The target is the bacteriocin transport accessory protein from Carnobacteriaceae.

Target sequence: MSVSPQEFLQLAESFNEVTPEKAEELLEAGQGSIVFVGRETCPFCCQFIPRLHQVAQDQDLTINFLHSQHPDYLEAISDFREKYEVPTVPALLYSDDSTDGVKSVSDSSMSEADIKSFINL

Starting minibinder sequence: NMSMEERLARIYELIELFEESGLSGAQEKEIMQLYQILHKYYKKNGMKKELKELKEAFAYAFV

All structures here are models, and every verdict on binding is a prediction drawn from them, not a measurement.

We begin with Glu28Gln, in the binder's second helix, and predicted binding is much weaker. The glutamate lies against the target's Phe44 and hydrogen bonds to its Ser108. Glutamine keeps the length but drops the charge, and the model cannot place this binder reliably. The old contacts alone don't explain so large a loss.

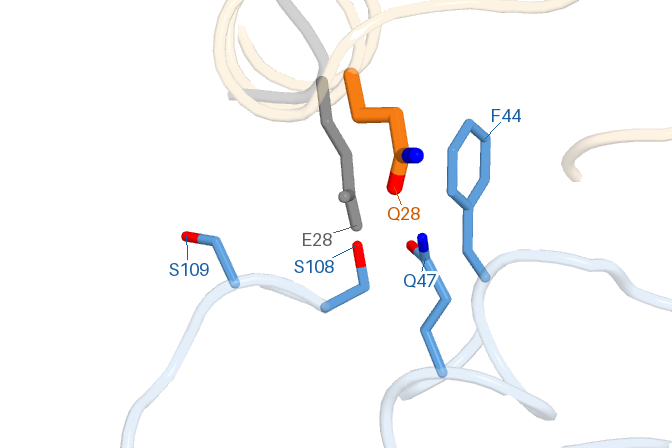
Glu28Gln near target Phe44, Gln47 and Ser108, with the old side chain gray, the new one orange and the target's residues blue. Each close-up shows one of several predicted models, with close polar atoms joined by dashes; the text counts only contacts that most of the models share.

With Glu28Asp, predicted affinity decreases sharply, and no dependable complex emerges. Aspartate keeps the charge but is one carbon shorter, so it may struggle to cover the target's Phe44 while reaching Ser108.

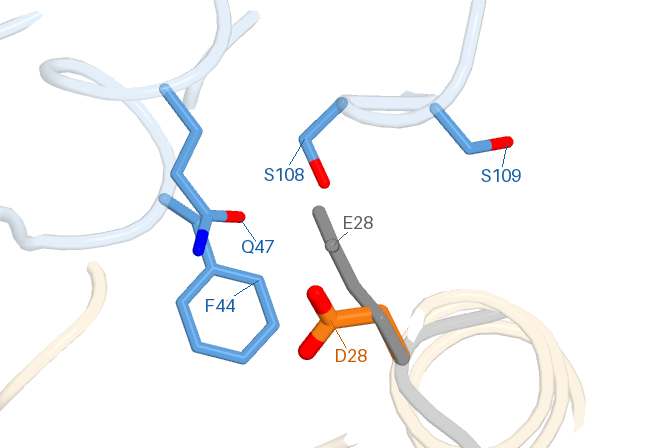
Glu28Asp laid onto the parent's pose, beside target Phe44, Gln47 and Ser108.

The pair Glu28Gln/Phe62Met is predicted to diminish binding greatly. Phe62, in the binder's tail, rests on the target's Phe44 and Thr88, and its backbone hydrogen bonds to that of Val89. The new arrangement is uncertain, and since Glu28Gln alone already does this, we learn little about methionine.

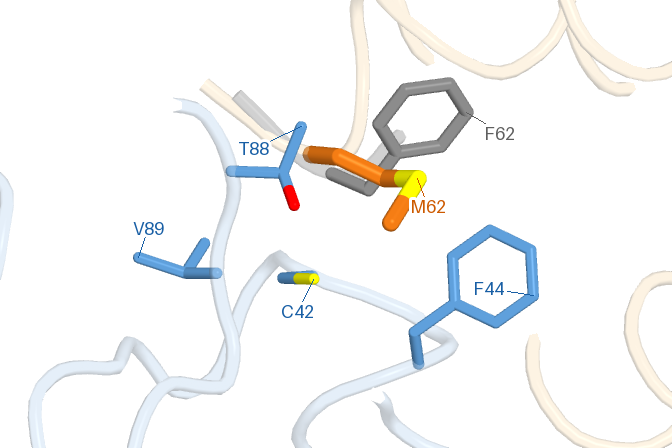
Phe62Met among target Cys42, Phe44, Thr88 and Val89.

Next is Ala61Pro, at the end of the binder's third helix, and predicted binding is far weaker. Alanine only grazes the target's Arg39, Cys42, Pro43 and Phe44, but its neighbors make backbone hydrogen bonds to the target. Proline restricts the backbone and lacks an amide hydrogen, so it may distort this stretch. The model finds no convincing pose.

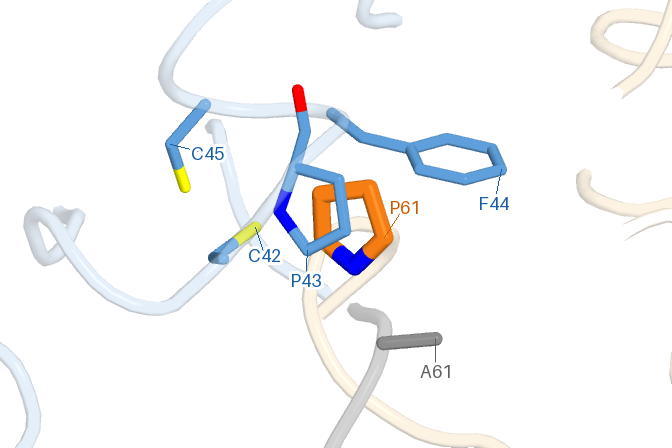
Ala61Pro superimposed on the parent's pose, near target Cys42, Pro43 and Phe44.

For Met32Gln/Phe62Ser, predicted affinity decreases steeply. Both original side chains, one from the second helix and one from the tail, sit against the target's Phe44 and Thr88. Polar replacements plausibly strip away that hydrophobic cover, though the docking is unreliable and we can't divide the blame.

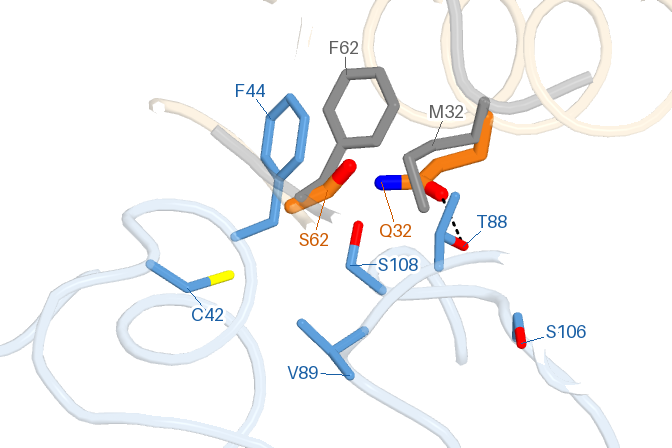
Met32Gln/Phe62Ser with target Phe44, Thr88, Val89, Ser106 and Ser108.

Phe18Arg, in the first helix, is predicted to diminish binding severely. The binder's phenylalanine nestles against the target's Pro43 and Phe44. Those rings offer arginine no countercharge, which may be why the binder no longer settles into a clear position.

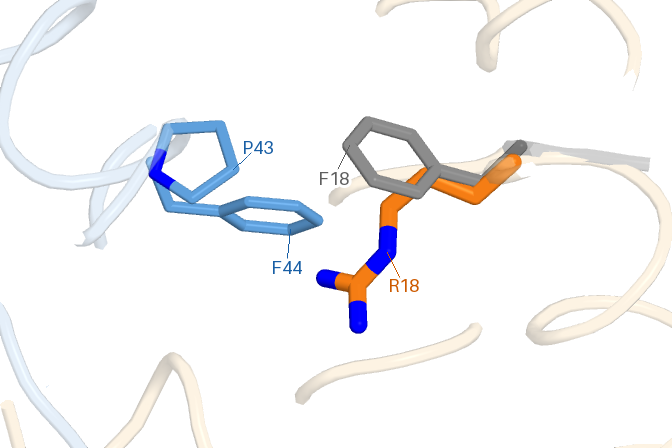
Phe18Arg overlaid on the parent's pose, next to target Pro43 and Phe44.

With Tyr35Lys, predicted binding is much weaker. The tyrosine extends from the binder's second helix to lie on the target's Pro87 and Thr88. Aromatic rings stack well on proline, and a thin, charged lysine probably can't supply that broad face. Its own contacts remain uncertain.

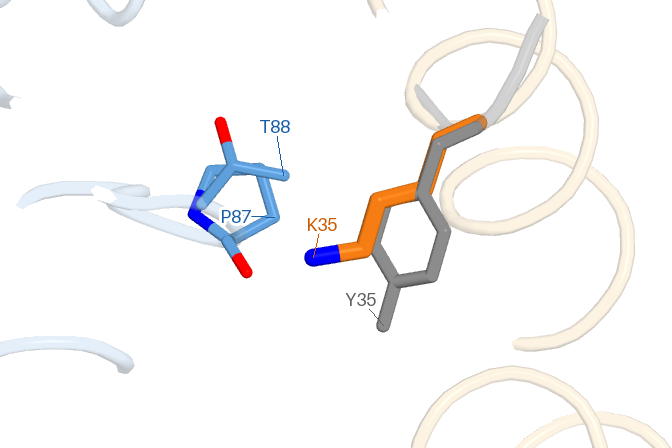
Tyr35Lys placed on the parent's pose, by target Pro87 and Thr88.

Lys29Arg/Ile31Lys changes two residues of the second helix, and predicted affinity decreases greatly. Lys29 forms a salt bridge with the target's Asp107 and a hydrogen bond with Ser109, while Ile31 touches the target's Phe44. Arginine preserves a charge, whereas lysine brings one to a hydrophobic contact. That makes Ile31Lys the likelier cause, but we have neither a trustworthy pose nor a separate test of it.

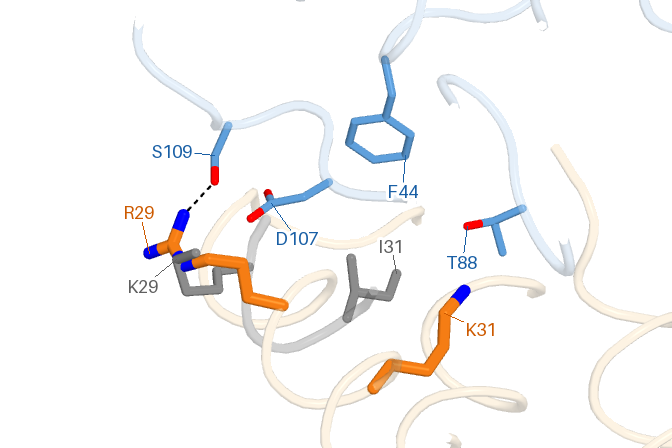
Lys29Arg/Ile31Lys near target Phe44, Thr88, Asp107 and Ser109.

Gln36Trp, further along that helix, is predicted to diminish binding drastically. The glutamine hydrogen bonds to the target's Thr88 and to the backbone of Ser106. Tryptophan is bulkier and cannot both donate and accept as an amide does, which could explain why no credible complex forms.

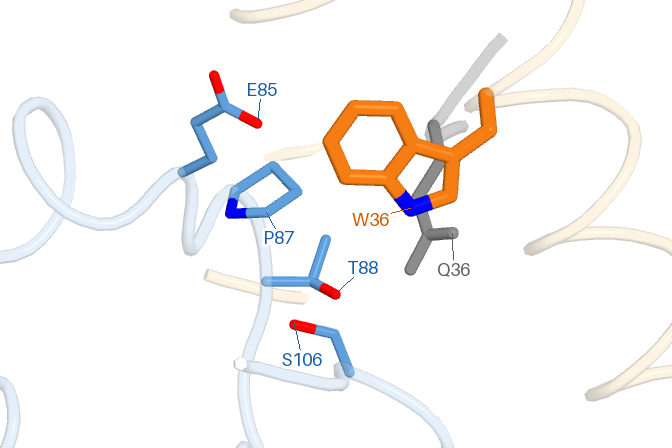
Gln36Trp beside target Pro87, Thr88 and Ser106.

When Lys29Arg/Ala61Pro is tried, predicted binding is far weaker, and the binder's placement is unresolved. The replacements affect the salt bridge to the target's Asp107 and the helix end near its Pro43. Proline alone gives a similar result, so this design says little about arginine.

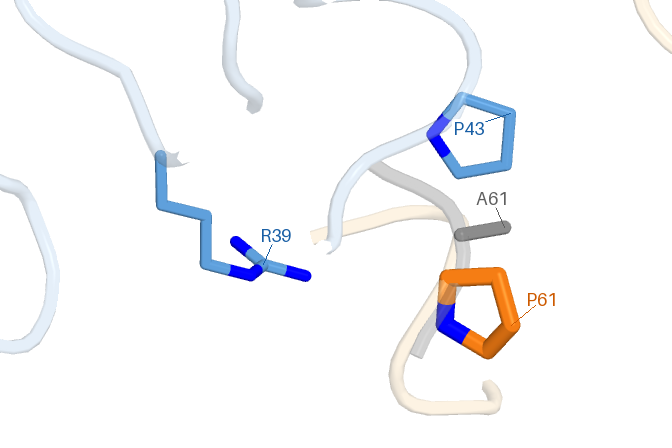
Ala61Pro with target Arg39 and Pro43.

Now take Glu28Gln/Ala61Leu, for which predicted affinity increases. Where alanine hardly reaches the target, leucine lies against its Pro43 and Phe44. Gln28 keeps the Phe44 contact and hydrogen bonds to the target's Gln47 in place of Ser108. Glu28Gln alone fares badly, so leucine makes the difference here, presumably by adding hydrophobic contact, although it is not tested without the glutamine. Both replacements enter the parent sequence.

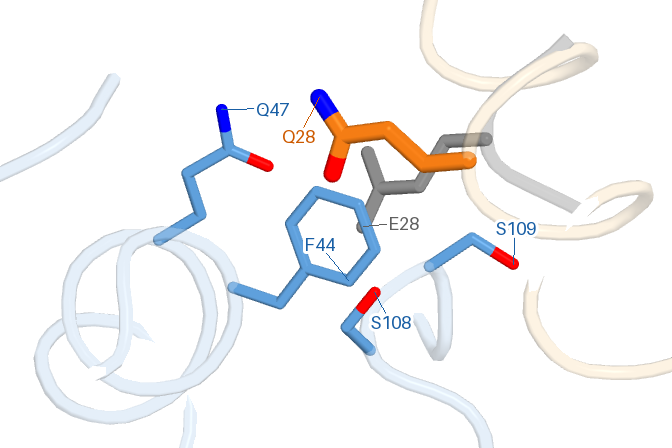
Glu28Gln among target Phe44, Gln47, Ser108 and Ser109.

Lys52Ala/Phe58Gly, in the third helix, is predicted to boost binding greatly. Neither position touches the target consistently, before or after. Elsewhere, the binder's Leu23, in a loop, comes onto the target's Phe44, while Leu61 leaves that ring. Smaller side chains may let the binder settle differently, but the contacts don't explain the size of the gain or which replacement supplies it. This design becomes the parent sequence.

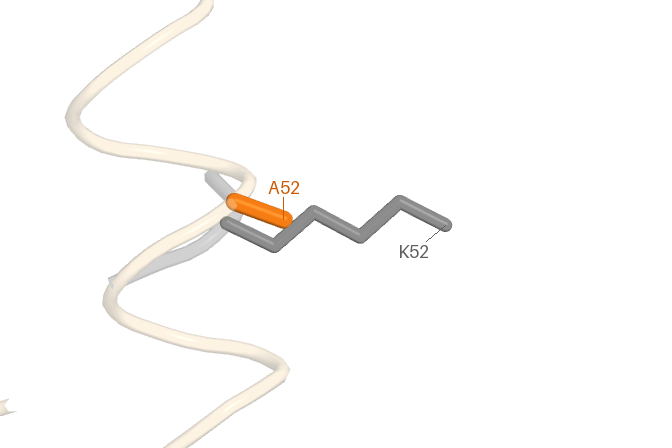
Lys52Ala, with no target residue close enough to be drawn.

With Lys29Arg on its own, predicted binding is essentially unchanged. Arginine, like lysine, leans on the target's Asp107 and forms a salt bridge with it, so either positive side chain seems to serve. The parent sequence keeps lysine.

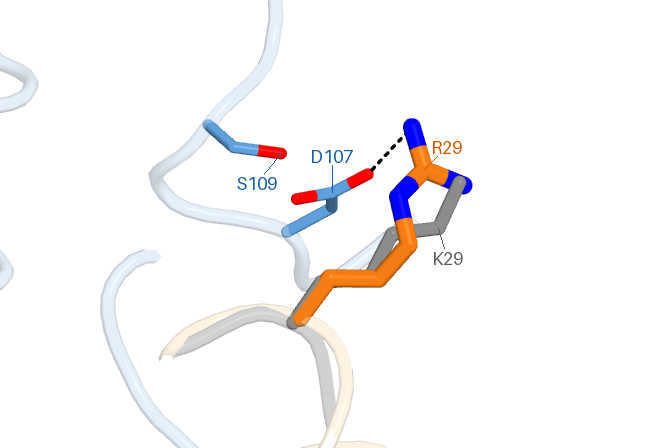
Lys29Arg beside target Asp107 and Ser109.

For Lys43Arg/Phe62His, predicted affinity decreases sharply. Lys43, in the binder's second helix, rests against the target's Glu82 and forms a salt bridge that arginine could in principle keep. Histidine puts a more polar ring where Phe62 meets the target's Phe44 and Thr88. That looks the more disruptive change, though the model offers no reliable pose to confirm it.

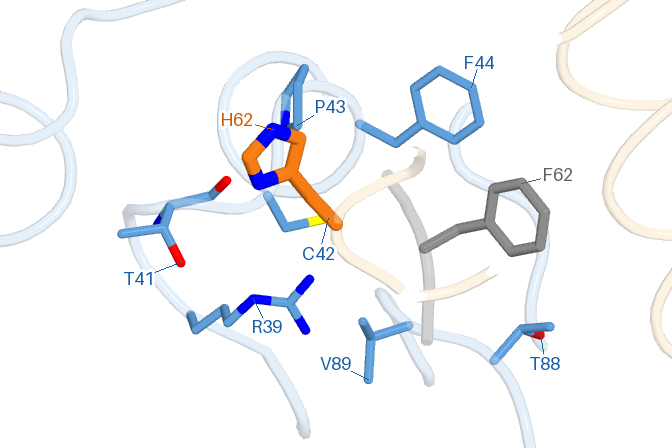
Phe62His laid onto the parent's pose, near target Cys42, Phe44, Thr88 and Val89.

Ile11Val leaves predicted affinity about the same. This position in the first helix has no lasting contact with the target as either residue, and the binder apparently tolerates one carbon fewer. The replacement is not kept.

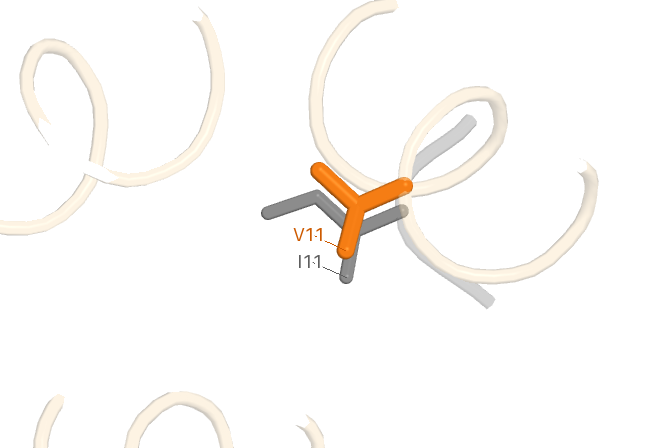
Ile11Val, with no target residue near enough to show.

With Gly25Leu/Lys43Asn, both in the second helix, predicted binding holds level. Leucine reaches the target's Ser109, which glycine only brushes, and the binder's Leu61 returns to the target's Phe44. Asparagine, meanwhile, gives up the salt bridge to the target's Glu82. Gains and losses may cancel, or all may be minor. The parent sequence stands.

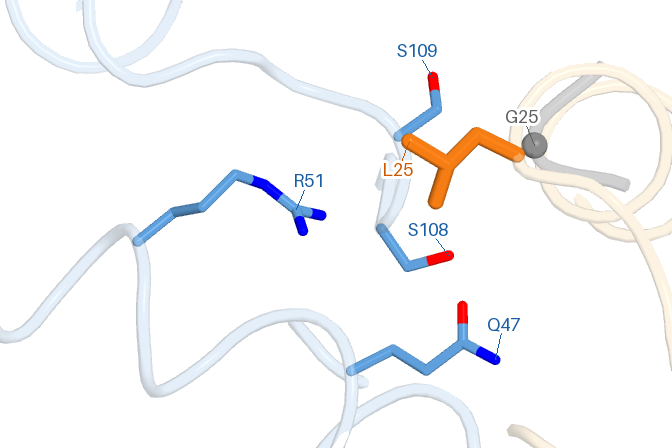
Gly25Leu near target Gln47, Arg51, Ser108 and Ser109.

Lys43Arg alone makes no real difference to predicted binding, and is not adopted. Arginine retains the salt bridge to the target's Glu82, though with less packing against it. This points to histidine as the source of the loss in Lys43Arg/Phe62His.

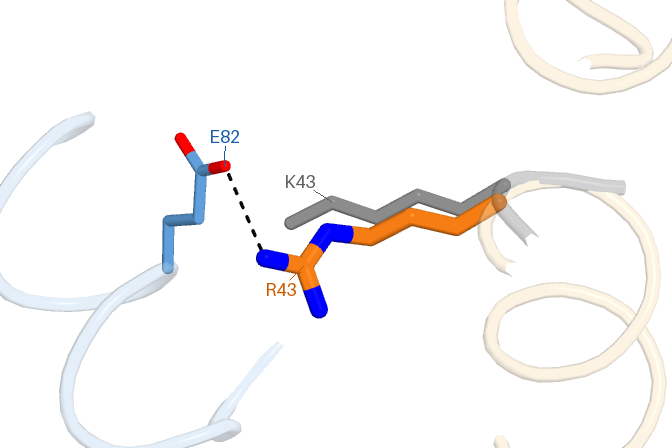
Lys43Arg facing target Glu82.

Phe62Met, made alone in the current parent sequence, is predicted to boost binding. Methionine keeps the contacts with the target's Phe44 and Thr88 and the backbone hydrogen bond to Val89, while the binder's Leu61 regains Phe44. A flexible hydrophobic chain may leave its neighbor more room than a ring does. The earlier loss with Glu28Gln/Phe62Met came in a binder lacking Leu61, Ala52 and Gly58, so context seems to matter. Met62 is carried forward.

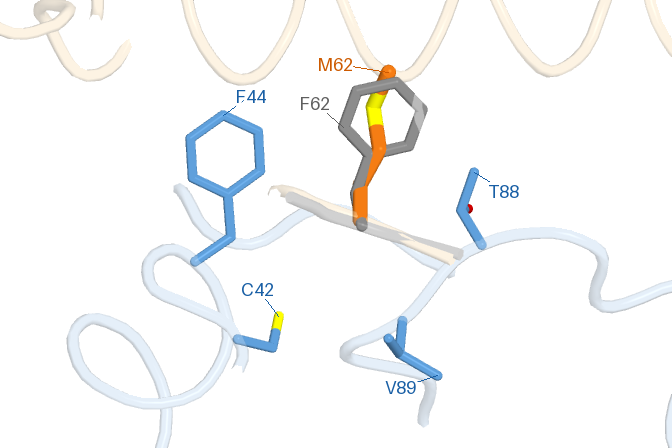
Phe62Met against target Cys42, Phe44, Thr88 and Val89.

With Met32Glu/His39Glu, predicted binding is much weaker. In the parent sequence, Met32 spans the target's Phe44, Ser106, Asp107 and Ser108, and His39 sits on its Pro87. Neither glutamate holds a contact. Along the same helix, Gln28 loses a hydrogen bond it had regained with the target's Ser108, Lys29 stops packing against Asp107, and Tyr35 leaves Pro87. Negative charge near nonpolar rings and an aspartate probably loosens this helix from the target, though the two replacements can't be separated.

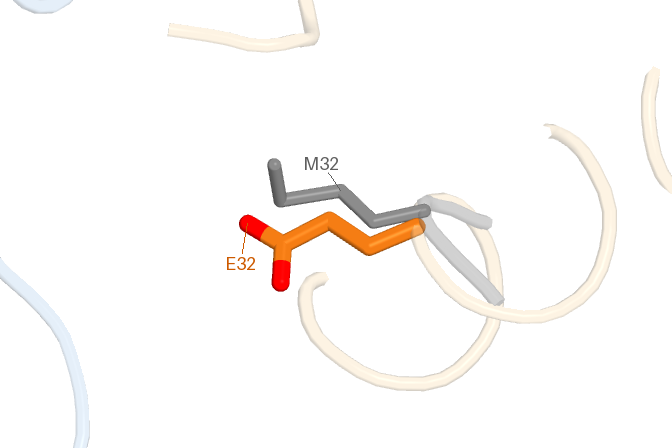
Met32Glu with the old binder laid onto the new pose, and no target residue close enough to be drawn.

The best design overall is therefore Glu28Gln/Lys52Ala/Phe58Gly/Ala61Leu/Phe62Met. Its interface is modeled with confidence, and its predicted binding is much stronger than that of the starting minibinder.

Final sequence: NMSMEERLARIYELIELFEESGLSGAQQKEIMQLYQILHKYYKKNGMKKELAELKEAGAYLMV

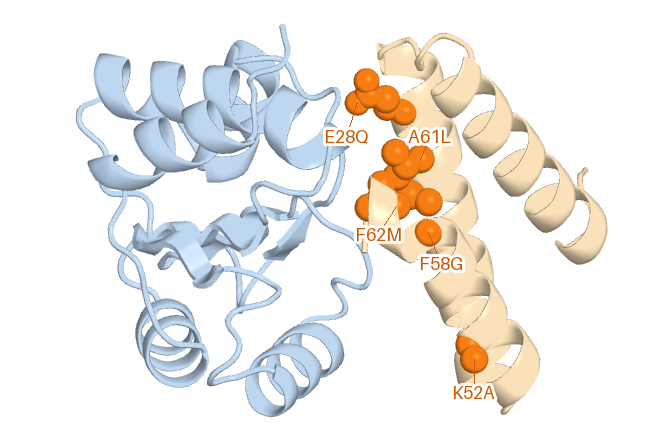
The whole final complex, with the target pale blue, the binder pale orange and the side chains that differ from the start as orange spheres.

So what does this target want? Above all, the predictions favor hydrophobic cover around its Phe44 and neighboring Pro43. The binder supplies this through Phe18, Leu23, Ile31, Met32, Leu61 and Met62, and also through Gln28, which is favored only in the company of Leu61. At the target's Pro87 they favor rings, as in the binder's Tyr35 and His39.

Around that core, the favored design has an amide at position 36 for the target's Thr88 and Ser106, and lysine or arginine at 29 facing Asp107. The salt bridge from position 43 to the target's Glu82 appears more dispensable. The backbone of binder residues 59 to 63 needs to stay placed to hydrogen bond with the target's Arg39 and Val89. Away from the interface, small residues at 52 and 58 are favored as a pair.

The predictions disfavor charged or polar replacements in the hydrophobic contacts, aspartate at 28, tryptophan at 36 and proline at 61. They also favor judging each replacement in context, since glutamine at 28 and methionine at 62 appear in both a much weaker predicted binder and the strongest one.